Biochemist: Which surface of the iron-sulfur cluster assembly protein CyaY, from Gammaproteobacteria, does this minibinder cover?

The target sequence is MKDHEYHALVDAFFQYVEDTIDESYPDIDCERAGGILTLVFENKTKVILNKQEPLHQIWVATRENGYHFELQGEQWTDNRFGLEIKALLGKACSDQSGEPVTFP

The starting binder is SVEEELERLLERALDNIDKAMRAIARGEDAEELLERANSIIEYADKKLREAEESGDEEEALRSLRRAIRFARRLVEELERELERQRRRRRQ

Predicted starting complex, target first:
């Protein structure tokens, strides 16, 4: 995968996450700065997504754990747990917000 | 080899960065973790410059240069995120 393809995919995914939060979960603040997307919850914990360009990965840090997602076929999956990124984000956001959150 | 040493240094720097991200996600201070990552990156950059000055321009060294620059940029971005977190708490 070329670097520009990596950036296009990840920027689109970050935008999708931002849009979903802004449209459906007004109590979650969403901040984007460079290669970092930060979701901020009322309890002051965060979910942080960052572009890991040299590895073509997305790193996600939650209150509970850190995850390193690789593109496997058409899905971003974590290389330790095998979790799909939208499922992980839904779980972490649900846990940290106290309301059900999904990324369809 | 210098290449192997640089790879291990980068791995350690990235481990501290990973820990810093988790600390920030928990609302905890990450300053010491980022300082450690930055120190490792500075040492790795010095070693790489010494290897490059010997006239060695192998493809592996170019790849390592790119990775070191990325790691430095990422530490800087996380330091800004930590500062934003601190300003919010003061407000």
């Amino acid at each position: 995968m070329k670097d520009h393809e990596y950036h296009a995919l990840v920027d689109a995914f970050f935008q999708y996450v931002e849009d979903t939060i802004d449209e459906s979960y007004p109590d979650i603040d969403c901040e984007r700065a460079g290669g970092i997307l930060t979701l901020v919850f009322e309890n002051k914990t965060k979910v942080i997504l960052n572009k890991q360009e040299p590895l073509h990965q997305i790193w996600v840090a939650t209150r509970e754990n850190g995850y390193h997602f690789e593109l496997q076929g058409e899905q971003w999956t974590d290389n330790r747990f095998g979790l799909e990124i939208k499922a992980l984000l839904g779980k972490a956001c649900s846990d940290q917000s106290g309301e059900p959150v999904t990324f369809p | 080899s210098v290449e192997e040493e640089l790879e291990r240094l980068l791995e350690r720097a990235l481990d501290n960065i990973d820990k810093a991200m988790r600390a920030i996600a928990r609302g905890e201070d990450a300053e010491e973790l980022l300082e450690r990552a930055n120190s490792i990156i500075e040492y790795a950059d010095k070693k790489l410059r010494e290897a490059e000055e010997s006239g060695d321009e192998e493809e592996a060294l170019r790849s390592l240069r790119r990775a070191i620059r990325f790691a430095r940029r990422l530490v800087e971005e996380l330091e800004r995120e930590l500062e934003r977190q601190r300003r919010r708490r003061r407000q």

Structural biologist: It covers a face of the β-sheet and the adjoining turns, using its first and third helices. The structures are computed, and every change in binding is likewise a prediction rather than a measurement.

Biochemist: Each trial modifies the best design so far, the incumbent. Is binding preserved in the binder's D18I variant?

Structural biologist: No, predicted binding is reduced. In helix 1, D18 rests against target W59 and hydrogen-bonds to target H68. Isoleucine keeps the tryptophan contact and reaches target G66, but cannot make that bond. The loss may outweigh a new bond from binder R26 to the backbone of target R63.

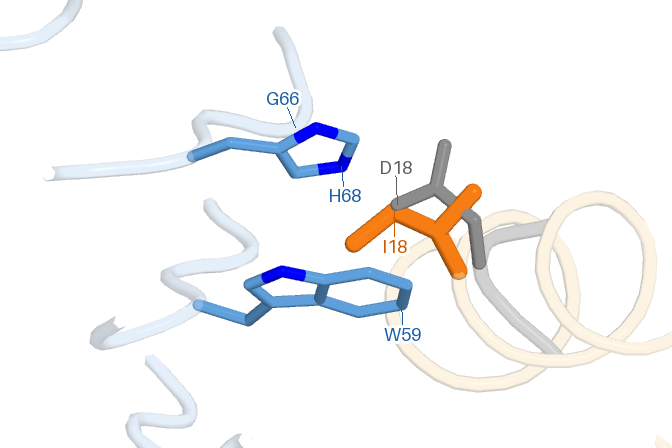
D18I is shown with the old side chain in gray, the new one in orange, and target W59, G66 and H68 in blue. Dashes in these pictures mark polar contacts in a single prediction; the discussion ignores those that don't recur across predictions.

Biochemist: Does the L14M, F70K variant retain less affinity than the incumbent?

Structural biologist: Yes, it is predicted to retain less. Methionine in helix 1 touches target W59 as leucine does. In helix 3, F70 lies along target K51, Q52, E53 and P54. Lysine gains a salt bridge to E53 but leaves K51 and Q52, so lost coverage is a plausible cost, though neither substitution is isolated.

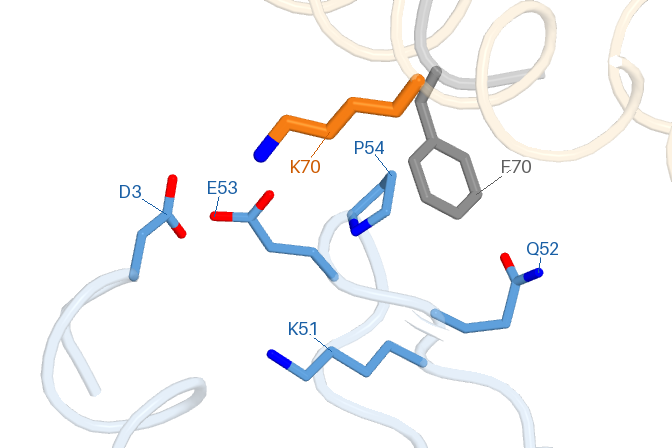
F70K is shown with target D3, K51, Q52, E53 and P54.

Biochemist: Classify the effect of M21N, R26Q and L78W on binding as increased, decreased or unchanged.

Structural biologist: Decreased, in the prediction. Binder M21 nestles among target I48, N50, W59 and A61, a largely nonpolar patch that the shorter, polar asparagine only grazes. That is my main suspect, since the other substitutions add contacts: Q26 bonds to the backbone of target R63, and W78 spans target I36 and I48, where leucine reaches only I36.

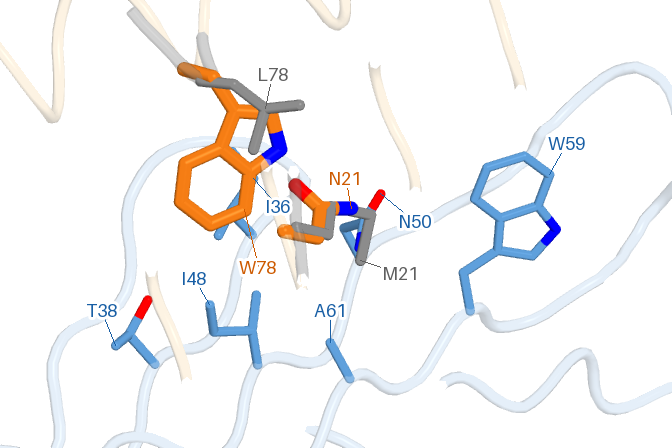
M21N and L78W appear with target I36, T38, I48, N50, W59 and A61.

Biochemist: True or false: the F70T, R73K, L74H variant would outperform the incumbent.

Structural biologist: False, it is expected to underperform. The small T70 hydrogen-bonds to target E53 but gives up K51 and Q52, while binder K73 loses arginine's salt bridge to E53. Binder H74 adds bonds to target Q52 and the K51 backbone, apparently without making up the difference.

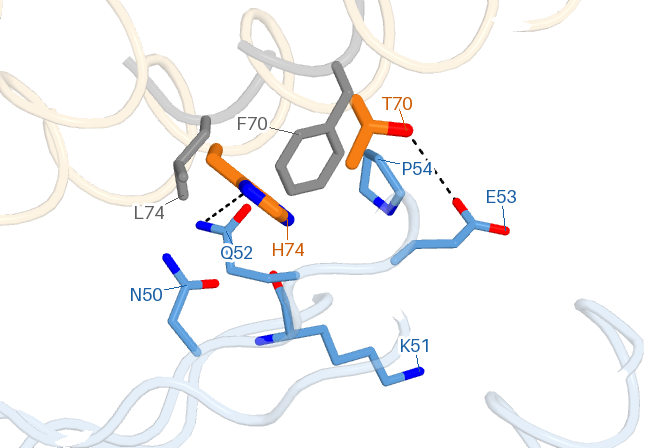
F70T and L74H are shown beside target N50 through P54.

Biochemist: Is binding preserved with L14H, F70L and L74E?

Structural biologist: No, modelled binding falls. H14 still meets target W59, but L70 covers only target E53 and P54, and E74 trades packing against target N50 for a hydrogen bond to Q52. Binder D18 also loses its bond to target H68. Thinner packing may be responsible, despite a new salt bridge between binder R66 and target E53.

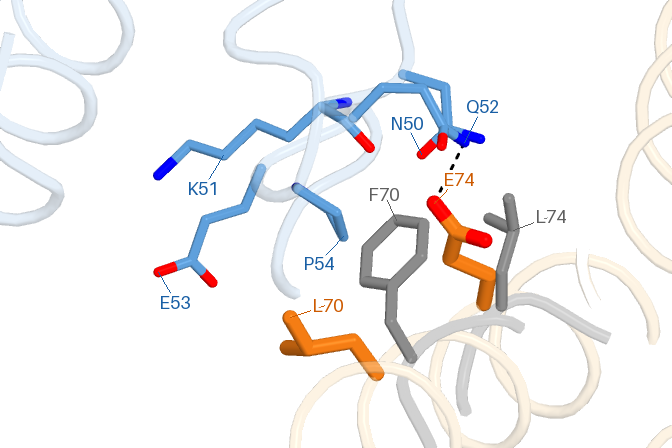
F70L and L74E are shown beside target N50 through P54.

Biochemist: Does the R84K variant retain less affinity than the incumbent, which is still the starting design?

Structural biologist: No, it holds more predicted affinity and becomes the incumbent. In helix 3, arginine only brushes target E31 and A33, and lysine makes no lasting contact in this model. The contacts don't explain the gain.

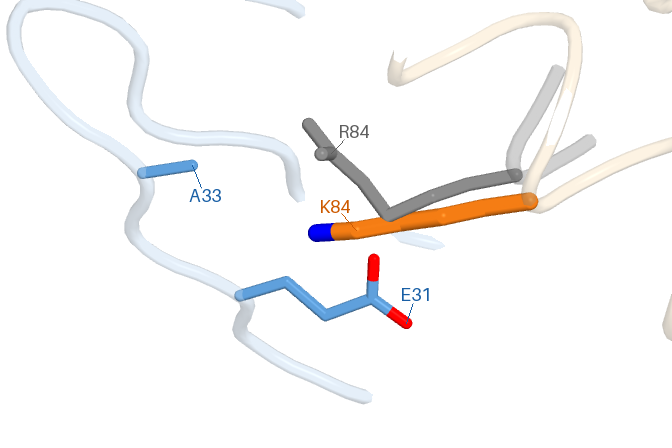
R84K appears with target E31 and A33.

Biochemist: How would you classify the effect of F70H on binding?

Structural biologist: Predicted binding is increased, and the substitution is kept. Histidine stays against target Q52 and P54 while adding a hydrogen bond to the K51 backbone. A ring with polar atoms seems to suit this stretch, offering packing and bonding together. Binder E77 also bonds to the backbone of target G35, but that happens in several losing trials too.

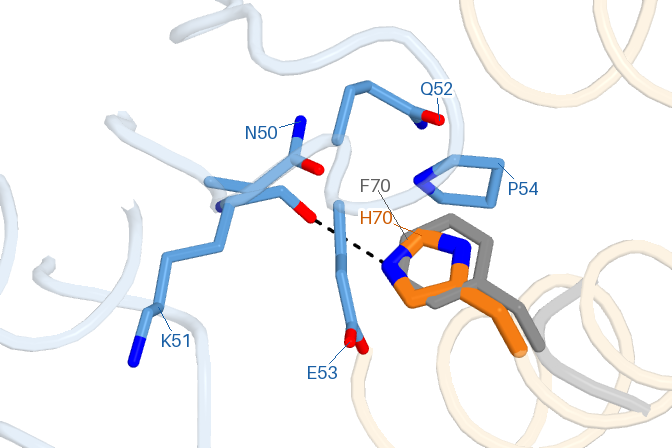
F70H is shown beside target N50 through P54.

Biochemist: True or false: I17L, D18E and R66K together would outperform the incumbent.

Structural biologist: True, by prediction, and all three carry forward. In the incumbent, D18 touches target W59 but no longer bonds to H68. Glutamate, longer by one carbon, lies against both and restores the hydrogen bond. Binder positions 17 and 66 have no persistent target contact before or after, so the acid's extra reach is the likeliest explanation, though it isn't tested alone.

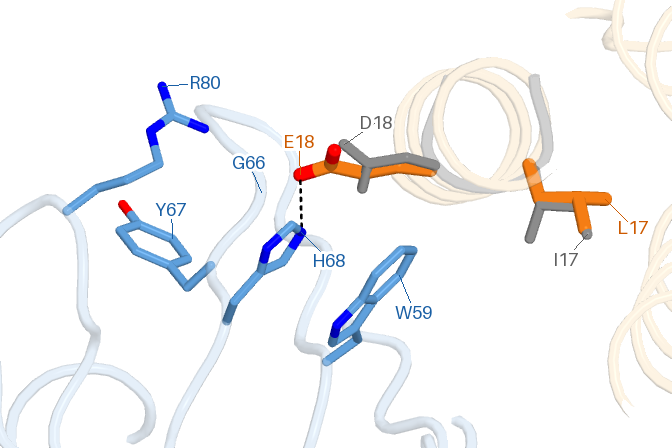
D18E and I17L appear with target W59, G66, Y67, H68 and R80.

Biochemist: Is binding preserved in the R22I, I24L variant?

Structural biologist: Preserved and improved in the model, making this the incumbent. I22 lies against target N65 and G66, as arginine does. Position 24 exchanges packing against target K46 and I48 for a hydrogen bond from its own backbone to K46. Binder R26 gains bonds to the backbones of target R63 and E64, and binder R88 meets target V40. The pair may let the end of helix 1 settle more favorably.

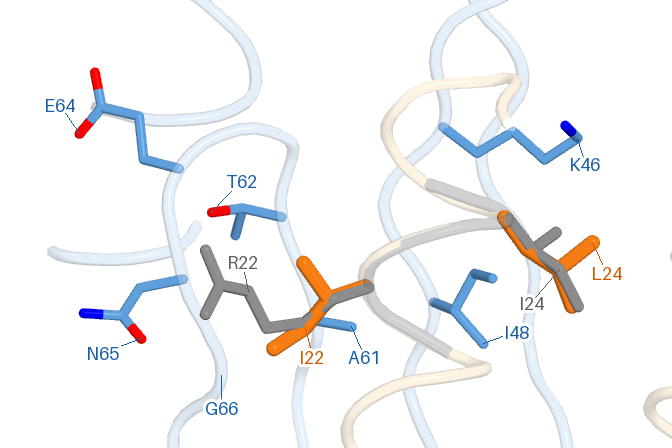
R22I and I24L appear with target K46, I48, A61, T62, E64, N65 and G66.

Biochemist: Does the L24K variant retain less affinity?

Structural biologist: Yes, its computed affinity is lower. Lysine touches target I48, but loses the backbone bond and brings a positive charge near target K46. Binder M21 also comes away from target W59 and A61, and binder L74 from target N50, suggesting that repulsion unsettles both contacting helices.

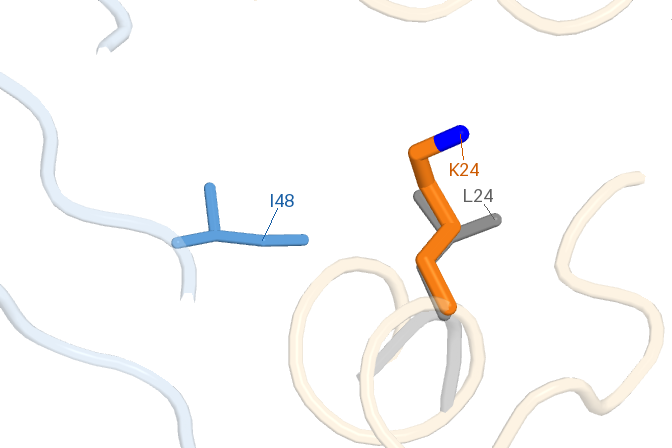
L24K is shown with target I48.

Biochemist: Is binding increased, decreased or unchanged by E18K, I22M and L24M?

Structural biologist: Decreased, as modelled. K18 remains against target W59 and H68 but lacks glutamate's hydrogen bond. The methionines keep their predecessors' contacts, yet binder R26 loses its bonds to the target backbone and binder R88 leaves target V40. This fits a preference for an acid at 18, although any of the substitutions could contribute.

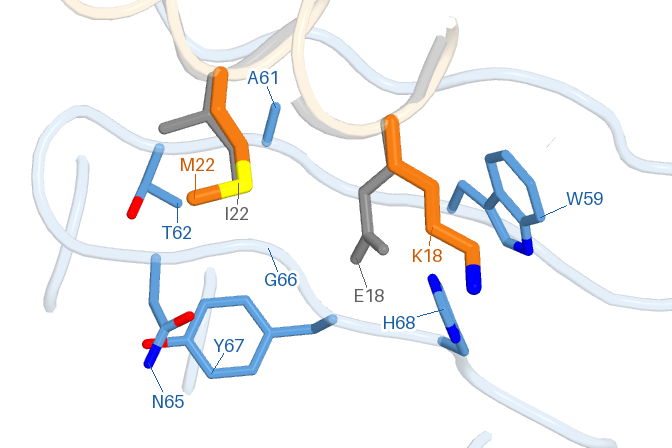
E18K and I22M appear with target W59, A61, T62 and N65 through H68.

Biochemist: True or false: the L24V, H70D, L78D variant would outperform the incumbent.

Structural biologist: False, it is predicted to underperform by a wide margin. D70 loses histidine's bond to the target K51 backbone and sets a negative charge beside target E53. D78 scarcely reaches target I36, which leucine covers, and V24 touches target I48 but drops the bond to K46. Binder L74 and E77 lose contacts as well. Repulsion and lost nonpolar packing probably compound each other.

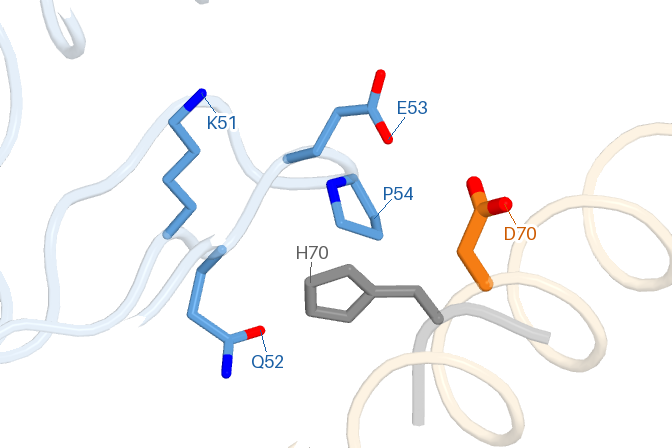
H70D is shown with target K51, Q52, E53 and P54.

Biochemist: Is binding preserved with L14I, R26D and Q91W?

Structural biologist: No, it is predicted to weaken. D26 forms a salt bridge with target R63, but cannot donate arginine's hydrogen bonds to the backbone of that loop, which may matter more than pairing charges. I14 keeps contact with target W59, though binder E18 loses it. The binder's terminal position 91 has no steady partner either way.

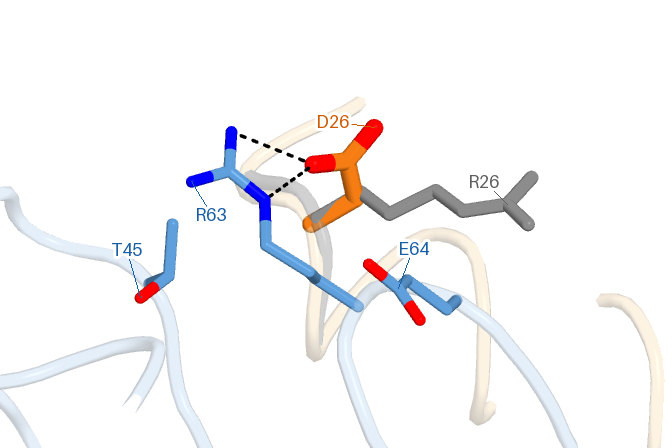
R26D appears with target T45, R63 and E64.

Biochemist: Does the E7R, N16Y, G27N variant retain less affinity than the incumbent?

Structural biologist: No, predicted affinity is about the same, and the incumbent stays. Positions 7 and 16 in helix 1 don't engage the target before or after. In the following loop, G27 skims target K44 and K46, while asparagine rests against K44 with no evident net benefit.

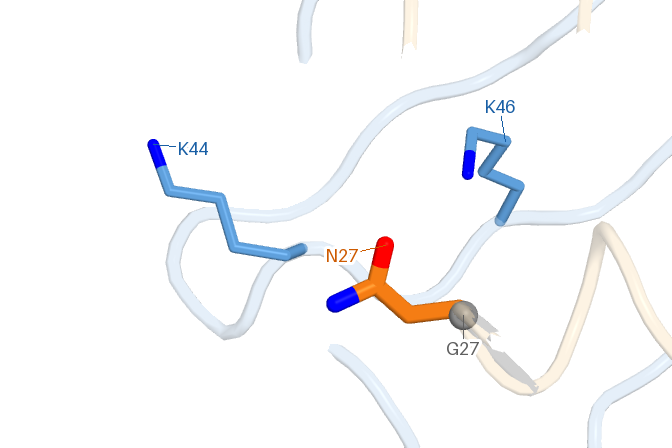
G27N is shown with target K44 and K46.

Biochemist: Classify the effect of N38E on binding.

Structural biologist: Essentially unchanged in the prediction, so it isn't adopted. This position is in helix 2, where neither side chain holds a contact with the target. Binder R88 slips off target V40 at no apparent cost, suggesting that this contact is dispensable.

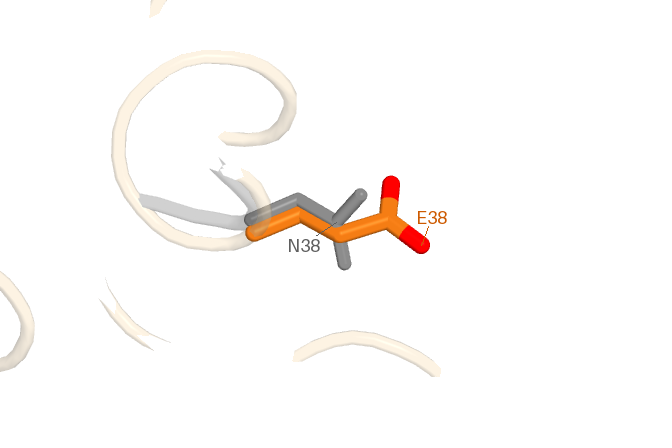
N38E is shown with no target residue near enough to draw.

Biochemist: True or false: the L14W variant would outperform the incumbent.

Structural biologist: False, the two are expected to roughly tie, and leucine stays. Tryptophan keeps the contact with target W59 and extends to Q52, to which binder H70 gains a hydrogen bond. There seems to be room for a large ring here, but added contacts need not improve predicted binding.

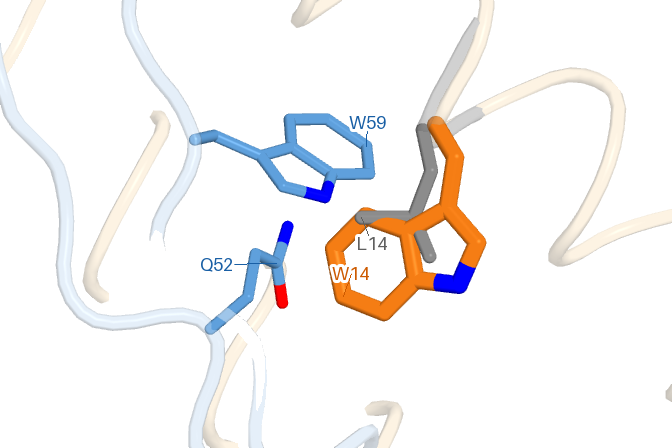
L14W appears with target Q52 and W59.

Biochemist: Which design comes out best overall?

Structural biologist: The one carrying I17L, D18E, R22I, I24L, R66K, F70H and R84K. It is predicted to bind far better than the start, with a confidently modelled interface.

Its sequence is SVEEELERLLERALDNLEKAMIALARGEDAEELLERANSIIEYADKKLREAEESGDEEEALRSLRKAIRHARRLVEELERELEKQRRRRRQ

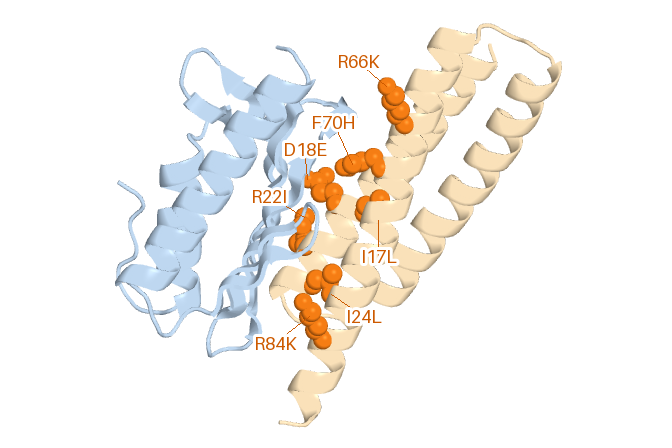
The final complex shows the target in pale blue and the binder in pale orange, with side chains that differ from the start as orange spheres.

Biochemist: So what does this target want from a binder?

Structural biologist: On helix 1, the predictions favor a long nonpolar side chain at 21, against target I48, W59 and A61, and a glutamate at 18 that reaches target H68. Leucine or tryptophan serves at 14. With I22 and L24, the helix end bonds to target K46 through the backbones of binder L24 and A25, while R26 donates bonds to the target's R63 and E64 loop.

On helix 3, they favor histidine's polar ring at 70, arginine at 73 opposite target E53, and leucines at 74 and 78 over target I36. Binder K84 and R88 both pair with target E31 in the final model.

Many of these preferences are inferred from grouped substitutions. With that caution, the predictions favor avoiding positive charge near target K46, negative charge near target E53, short polar side chains over the sheet's nonpolar patches, and salt bridges gained at the expense of packing or backbone hydrogen bonds.